Design review: a minibinder against a Chloroflexota DUF222 protein

The starting design was a 73-residue minibinder whose two helices and connecting loop lay against a mostly helical surface of a DUF222 domain-containing protein from Chloroflexota. All structures and binding outcomes here were computed, not measured.

Target sequence: MIDADLRADLAARLEVARRALLGAMEGLTERDFATDLGEGETVVRLLANLAAAEHQAVGEAGGTSSQRGPAEKPLPPQVVHDLAGARYRILRCVDDDDADEAHVRTLVAEVERLEAAAVERIRDRPPAPPPPPSIPVIGR

Starting binder: SLKEEVEEARIEVEEAEYNFELVKTGSVPSSLSDKQLKEYVKILEKEYPKMVKKLKKLEKRYEKEEEGGDEEE

Predicted complex (target, then binder):
């Protein structure tokens, strides 16, 4: 059973985590979203994988998780949509009067960890390579 | 189970309504360009009626099975 004070605390922690994530996403260009963070995982792919991981965490906490895996070809609007959906399901668990307190505490802690890790990877991303020189080749 | 399918479909509708609220309150990340934001809204507008239609079909089927299976009147 989750009392009202705990519920308010968990919701505030989730808000802080999501504001940090949204702040890290603020100002990202299309090139930034396509930036490779290693082994072909772009920023947009990282965020799609984050949404899927949050759905998995909801399921592990006894909530109703989406059965969909991460998007095959993620685009930034789709990823924003998926992140908002995952957040809704997390909040549903926090607001559930019948939820197991330990499971919900674990869910919120896992979500905080996942979102903080994503923030760090976005902030530490490699700089974009310089554009190639623009040298016209005429008659060659 | 049908009961679980109804519950999942209901949550998907609730999720979409939450997303509409985020758009209305301006809680969508400002990093989206105007074009990307329009595409986000288009996704919501296209999928929401499909989700509602799916939920209504499942609810009607669930109610029919519950009435036909359990009660005599």
């Amino acid at each position: 059973m989750i009392d009202a004070d705990l519920r308010a605390d968990l919701a505030a922690r989730l808000e802080v985590a999501r504001r940090a994530l949204l702040g890290a996403m603020e100002g990202l260009t299309e090139r930034d979203f396509a930036t490779d963070l290693g082994e072909g995982e772009t920023v947009v792919r990282l965020l799609a994988n984050l949404a899927a991981a949050e759905h998995q965490a909801v399921g592990e906490a006894g909530g109703t998780s989406s059965q969909r895996g991460p998007a095959e070809k993620p685009l930034p609007p789709q990823v924003v949509h998926d992140l908002a959906g995952a957040r809704y399901r997390i909040l549903r668990c926090v607001d559930d009067d019948d939820a197991d307190e330990a499971h919900v505490r674990t869910l919120v802690a896992e979500v905080e960890r996942l979102e903080a890790a994503a923030v760090e990877r976005i902030r530490d991303r490699p700089p974009a390579p310089p554009p190639p020189p623009s040298i016209p080749v005429i008659g060659r | 189970s049908l009961k679980e399918e109804v519950e999942e479909a209901r949550i998907e509708v609730e999720e979409a309504e939450y997303n509409f609220e985020l758009v209305k309150t301006g809680s969508v990340p400002s990093s989206l360009s105007d074009k990307q934001l329009k595409e986000y809204v288009k996704i919501l507008e296209k999928e929401y009626p499909k989700m509602v239609k799916k939920l209504k079909k499942l609810e009607k089927r669930y109610e029919k099975e519950e009435e036909g299976g359990d009660e005599e009147e």

On the binder's first helix, E7, E8, E14 and E15 formed salt bridges with target R89 or R92, while I11 rested against both arginines. Binder E14 also hydrogen-bonded to target Y88, as did binder N19 to target H81. The loop's P29 and L32 met target V80, and Y40 on the second helix covered target P77 and H81.

The first variant, N19->Q and L55->F, was predicted to bind better and became the running best. The longer glutamine hydrogen-bonded to the backbone of target H81 and packed against H81 and A84. Binder position 55 had no lasting target contact either way, making Q19 the likelier contributor, though it was not tested alone.

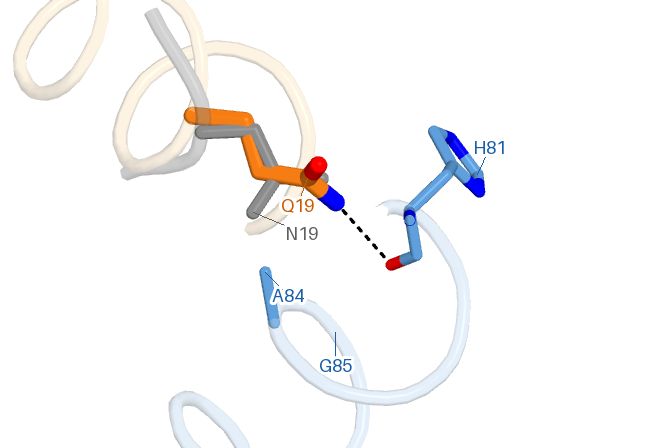
N19->Q beside target H81, A84 and G85, with the old side chain gray, the new one orange and target residues blue. In every panel, a dashed line is a polar contact in that particular model; the description keeps to bonds found in a majority of the models.

Combining I11->V, E15->D and I43->M scored far below the running best. Previously, binder I11 and E15 had engaged the target's arginines, and I43 had touched target P77, Q78 and H81. The variant could not be placed reliably, so no new contacts explained the loss.

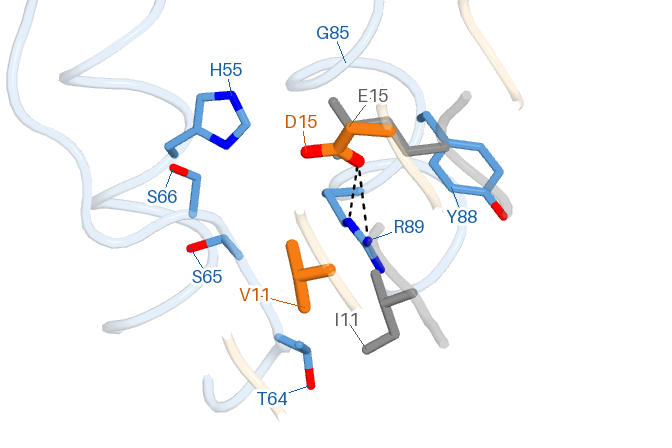
E15->D and I11->V near target T64, G85, Y88 and R89.

With I11->V, E12->D and E67->A, computed binding went up, and all three were carried forward. The smaller valine still met target R89 and R92 and added T64. Binder D12 formed a salt bridge with target R89, which the glutamate had only grazed, while position 67 stayed off the interface. Either first-helix replacement could have helped.

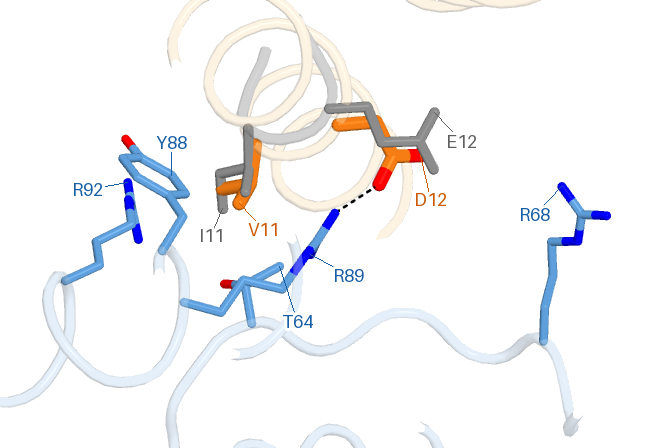
I11->V and E12->D among target T64, R89 and R92.

Next, E4->K, E15->D and S27->N brought a predicted gain and formed the new running best. The shorter D15 kept the salt bridge to target R89 and packed against that arginine instead of G85 and Y88. Binder positions 4 and 27 made no stable target contacts, so a closer fit around R89 was a plausible but unproven cause.

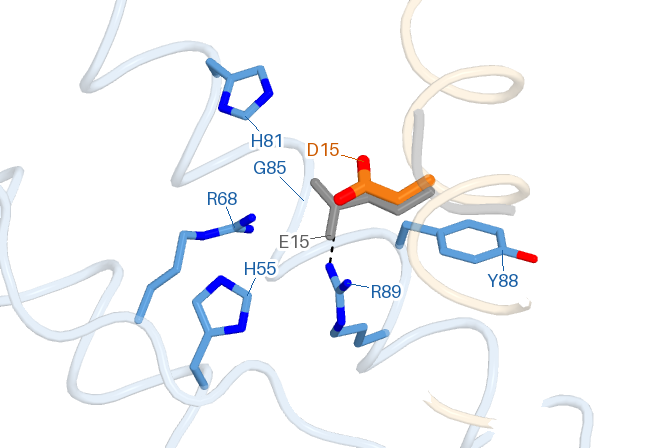
E15->D with target G85, Y88 and R89.

The variant carrying V11->Y, E39->S and E47->Q was predicted to bind much worse. Binder S39 still touched target P77, and Q47 gained a hydrogen bond to target R68. The tyrosine, however, lacked valine's contact with target Y88, and binder E7 lost its bridge to R92, suggesting that the ring disturbed a closely fitted patch.

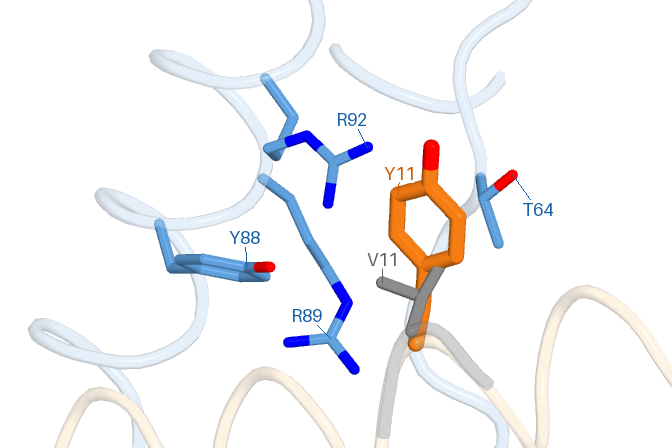
V11->Y amid target T64, Y88, R89 and R92.

Computed binding fell sharply with E7->D, E14->N and Y40->L. Neither the shorter D7 nor the neutral N14 paired with target R92, and the hydrogen bond to Y88 disappeared. Binder L40 kept target H81 but not V80. Leaving R92 without those acidic partners probably contributed.

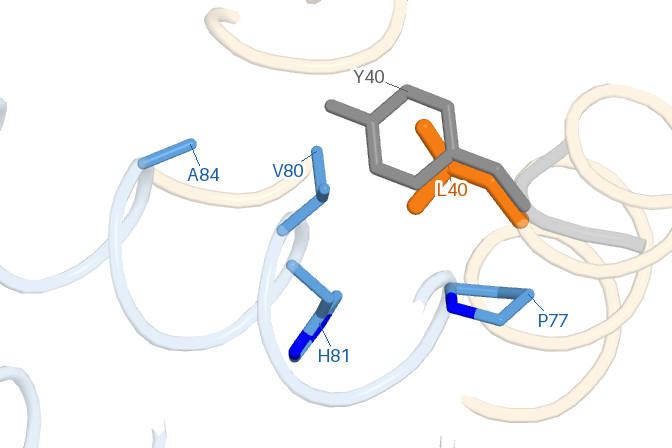
Y40->L near target V80 and H81.

Together, Y18->F, L32->W and E39->K gave a large predicted loss. Binder F18 and K39 retained their respective contacts with target Y88 and P77. In the loop, tryptophan traded target P76 for P77, and binder P29 left target L22, so the extra bulk may have unseated the loop.

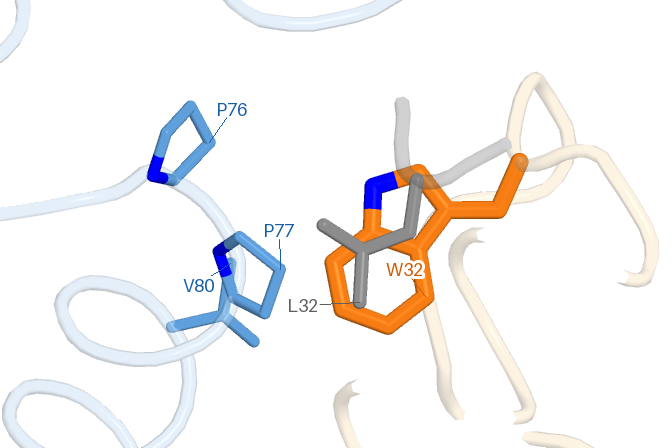
L32->W beside target P76, P77 and V80.

Another variant joined E7->D, S31->Y and L32->V, and it scored far below the running best. Binder Y31 reached target F33 and V80 in place of M25, while V32 exchanged target P76 and V80 for P77. The binder shifted, losing the salt bridges from positions 7 and 12, which the new loop contacts apparently could not offset.

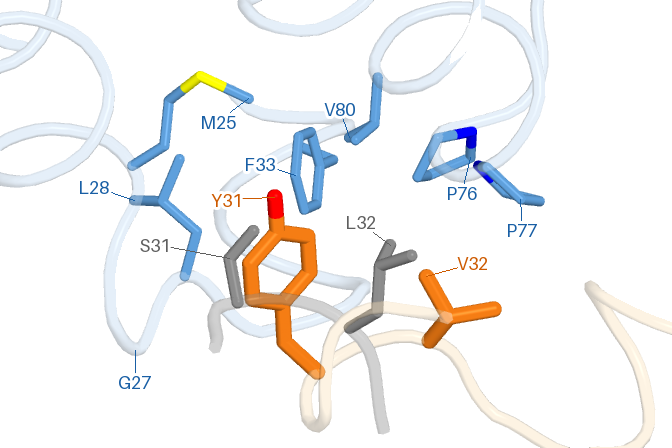
S31->Y and L32->V with target M25, F33, P76, P77 and V80.

D12->A, E14->P and Q19->R were predicted to bind much worse, with no dependable placement on the target. Two acids that had paired with target R89 and R92 were removed, along with the glutamine that met H81. Proline also tends to break helices and may have distorted this one.

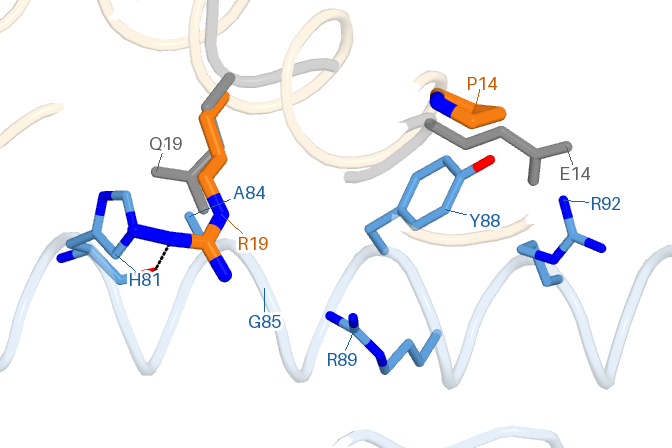
Q19->R and E14->P near target H81, A84, Y88 and R92.

With Q36->G, I43->M and K50->E, computed binding was about unchanged, and the running best stood. Methionine matched isoleucine's contacts with target P77, Q78 and H81. Glycine nearly lost P77, but binder L32 picked it up, and position 50 remained uninvolved. Each replacement from the second variant had now been tolerated elsewhere, suggesting that its loss depended on the combination or background.

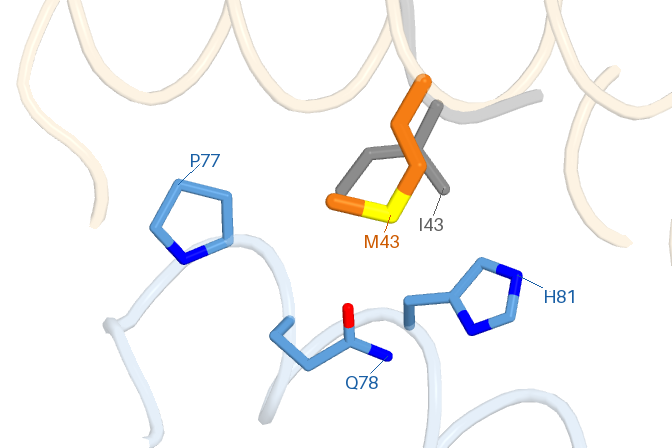
I43->M against target P77, Q78 and H81.

The set D12->E, E14->A and Y40->M produced a large predicted loss. Binder E12 preserved the bridge to target R89, but alanine could neither pair with R92 nor hydrogen-bond to Y88. Methionine held target V80 and lost H81, so both helices gave up contacts.

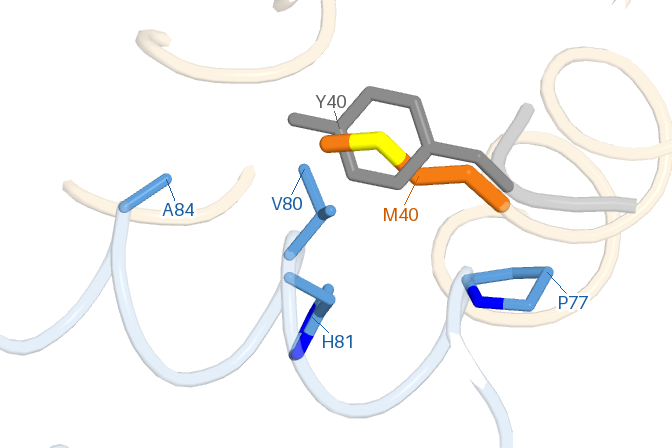
Y40->M alongside target V80 and H81.

A variant with D12->E, D15->E and E39->F scored far lower than the running best. Binder E12 only brushed target R89, although E15 bridged both R68 and R89. Phenylalanine spread over target L75, P77 and Q78, while binder I43 lost P77. Longer acids or crowding near that proline might have been responsible, but the contacts gave no clear answer.

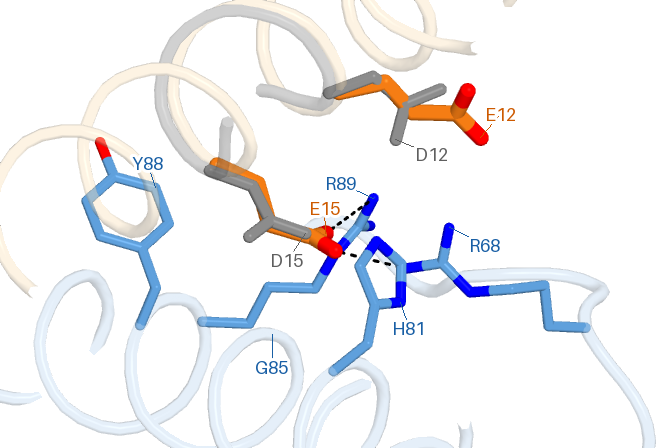
D15->E and D12->E near target R68, Y88 and R89.

V11->Y, Q36->A and G69->N sent computed binding steeply down. Binder V11 had nestled among target T64, Y88, R89 and R92, Q36 had met P77, and G69 had lacked a regular partner. No reliable complex emerged, though the result again fitted the idea of limited room at position 11.

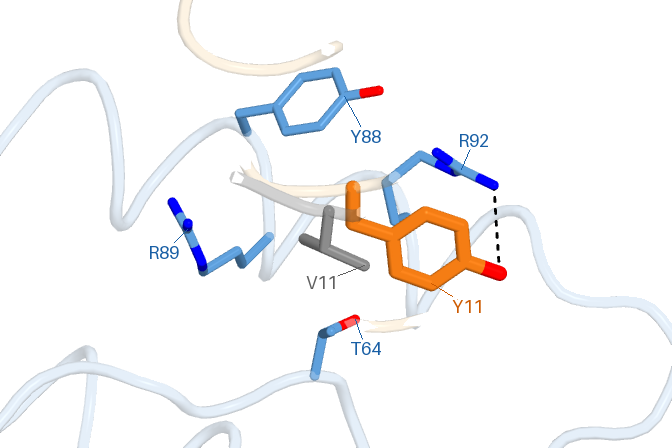
V11->Y with target T64, Y88, R89 and R92.

The combination of Q36->G, Y40->L and G68->N was predicted to bind worse. Glycine only skimmed target P77, leucine kept H81 without V80, and binder position 68 stayed clear of the target. Since G36 had been tolerated earlier, suspicion fell on losing the broad tyrosine ring.

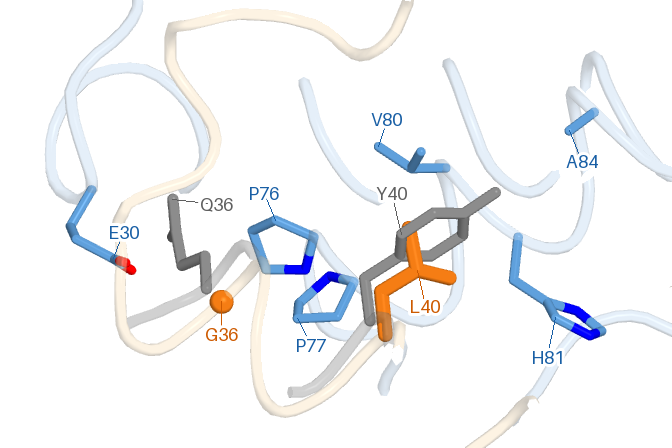
Y40->L and Q36->G beside target P77, V80 and H81.

Pairing D15->K with Q19->K gave a large predicted loss. Binder K15 found a salt bridge to target E60 but put positive charge beside R89, probably turning attraction into repulsion. Binder K19 still hydrogen-bonded to target H81, though no longer to its backbone.

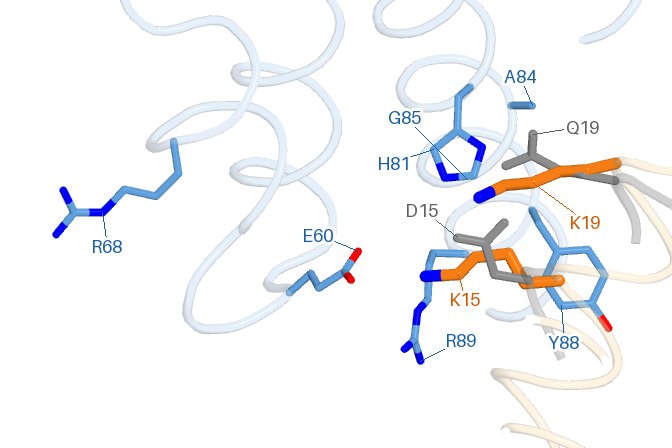
D15->K and Q19->K among target E60, H81, A84 and R89.

With E14->I, D15->E and P29->E, the design scored below the running best. Isoleucine lost the polar links to target Y88 and R92, while binder E15 kept the R89 bridge. Binder E29 gave up proline's nonpolar packing and approached the target's own E15, a likely repulsion. The contacts of binder Q19 also vanished.

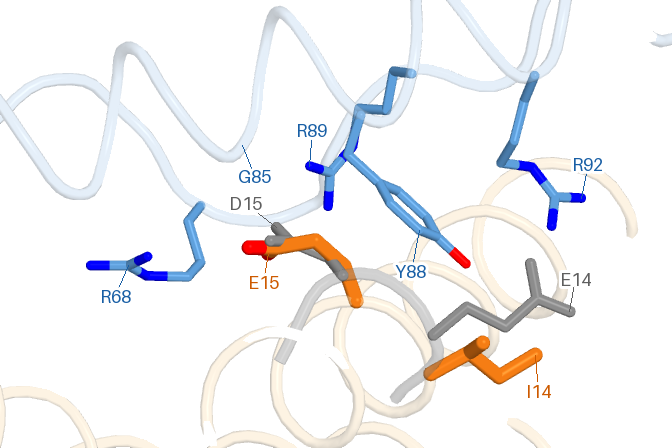
D15->E and E14->I near target Y88, R89 and R92.

Computed binding dropped far with E7->R, Q19->W and L22->I. Binder R7 touched target T64 instead of pairing with R92, and tryptophan lay against target V80 and H81 without glutamine's backbone hydrogen bond. Binder position 22 remained marginal at target A84. Either lost polar link could have mattered.

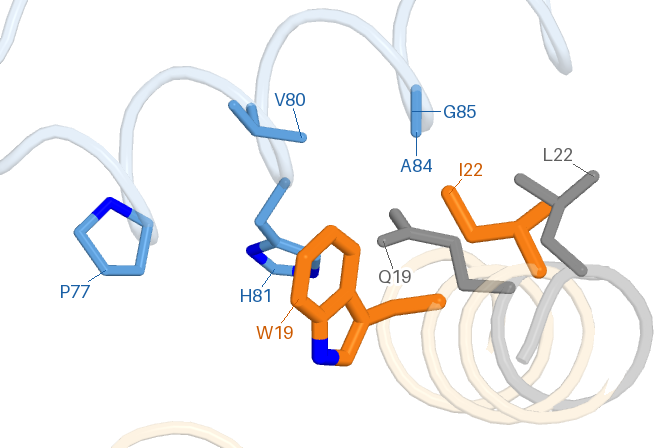
Q19->W and L22->I with target V80, H81 and A84.

The variant combining E8->D, E14->M and E39->W was predicted to bind much worse. Binder D8 kept target T64, and W39 added target L75 to P77. Methionine still lay against target Y88 but offered neither the hydrogen bond nor the R92 salt bridge, suggesting that packing alone was insufficient there.

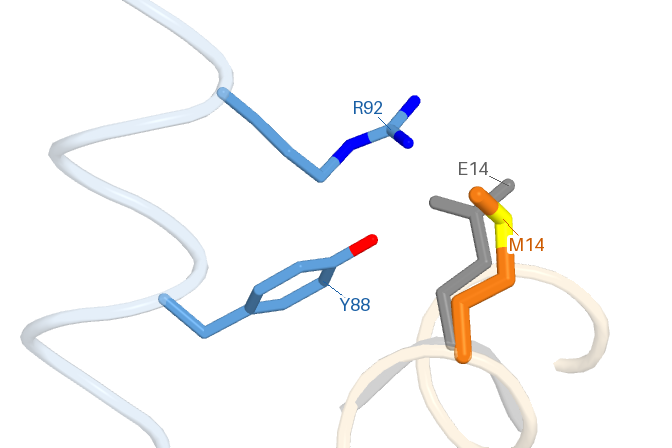
E14->M beside target Y88 and R92.

The best design overall was the fourth variant, which scored far above the start and had a confidently modelled interface. It carried E4->K, I11->V, E12->D, E15->D, N19->Q, S27->N, L55->F and E67->A.

Final binder: SLKKEVEEARVDVEDAEYQFELVKTGNVPSSLSDKQLKEYVKILEKEYPKMVKKFKKLEKRYEKEEAGGDEEE

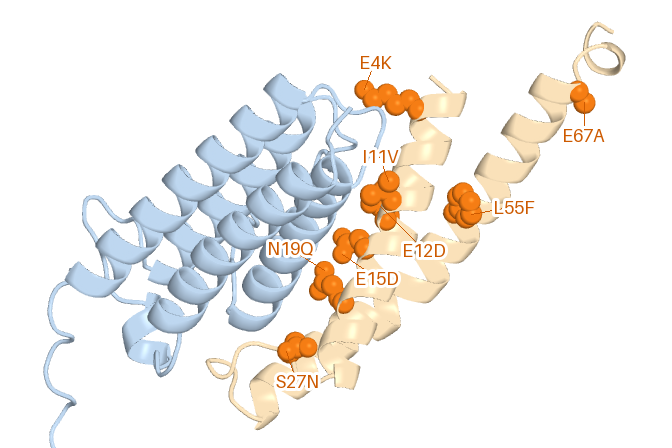
The final complex, with the target pale blue, the binder pale orange and side chains that differ from the start as orange spheres.

The predictions favored an acidic first helix, with binder E7 and E14 reaching target R92 and the shorter D12 and D15 pairing with target R89. They also favored a compact V11 against those arginines, and hydrogen bonds from binder E14 to target Y88 and from binder Q19 to the backbone of target H81. The target's stretch from P76 to H81 suited nonpolar and aromatic cover from binder P29, L32, Y40 and I43. Variants scored lower when they removed or reversed those interface charges, shortened E7, put large rings at binder positions 11, 19, 31, 32 or 39, or removed the ring at 40. Because replacements always came in groups, these preferences remained inferences about individual positions.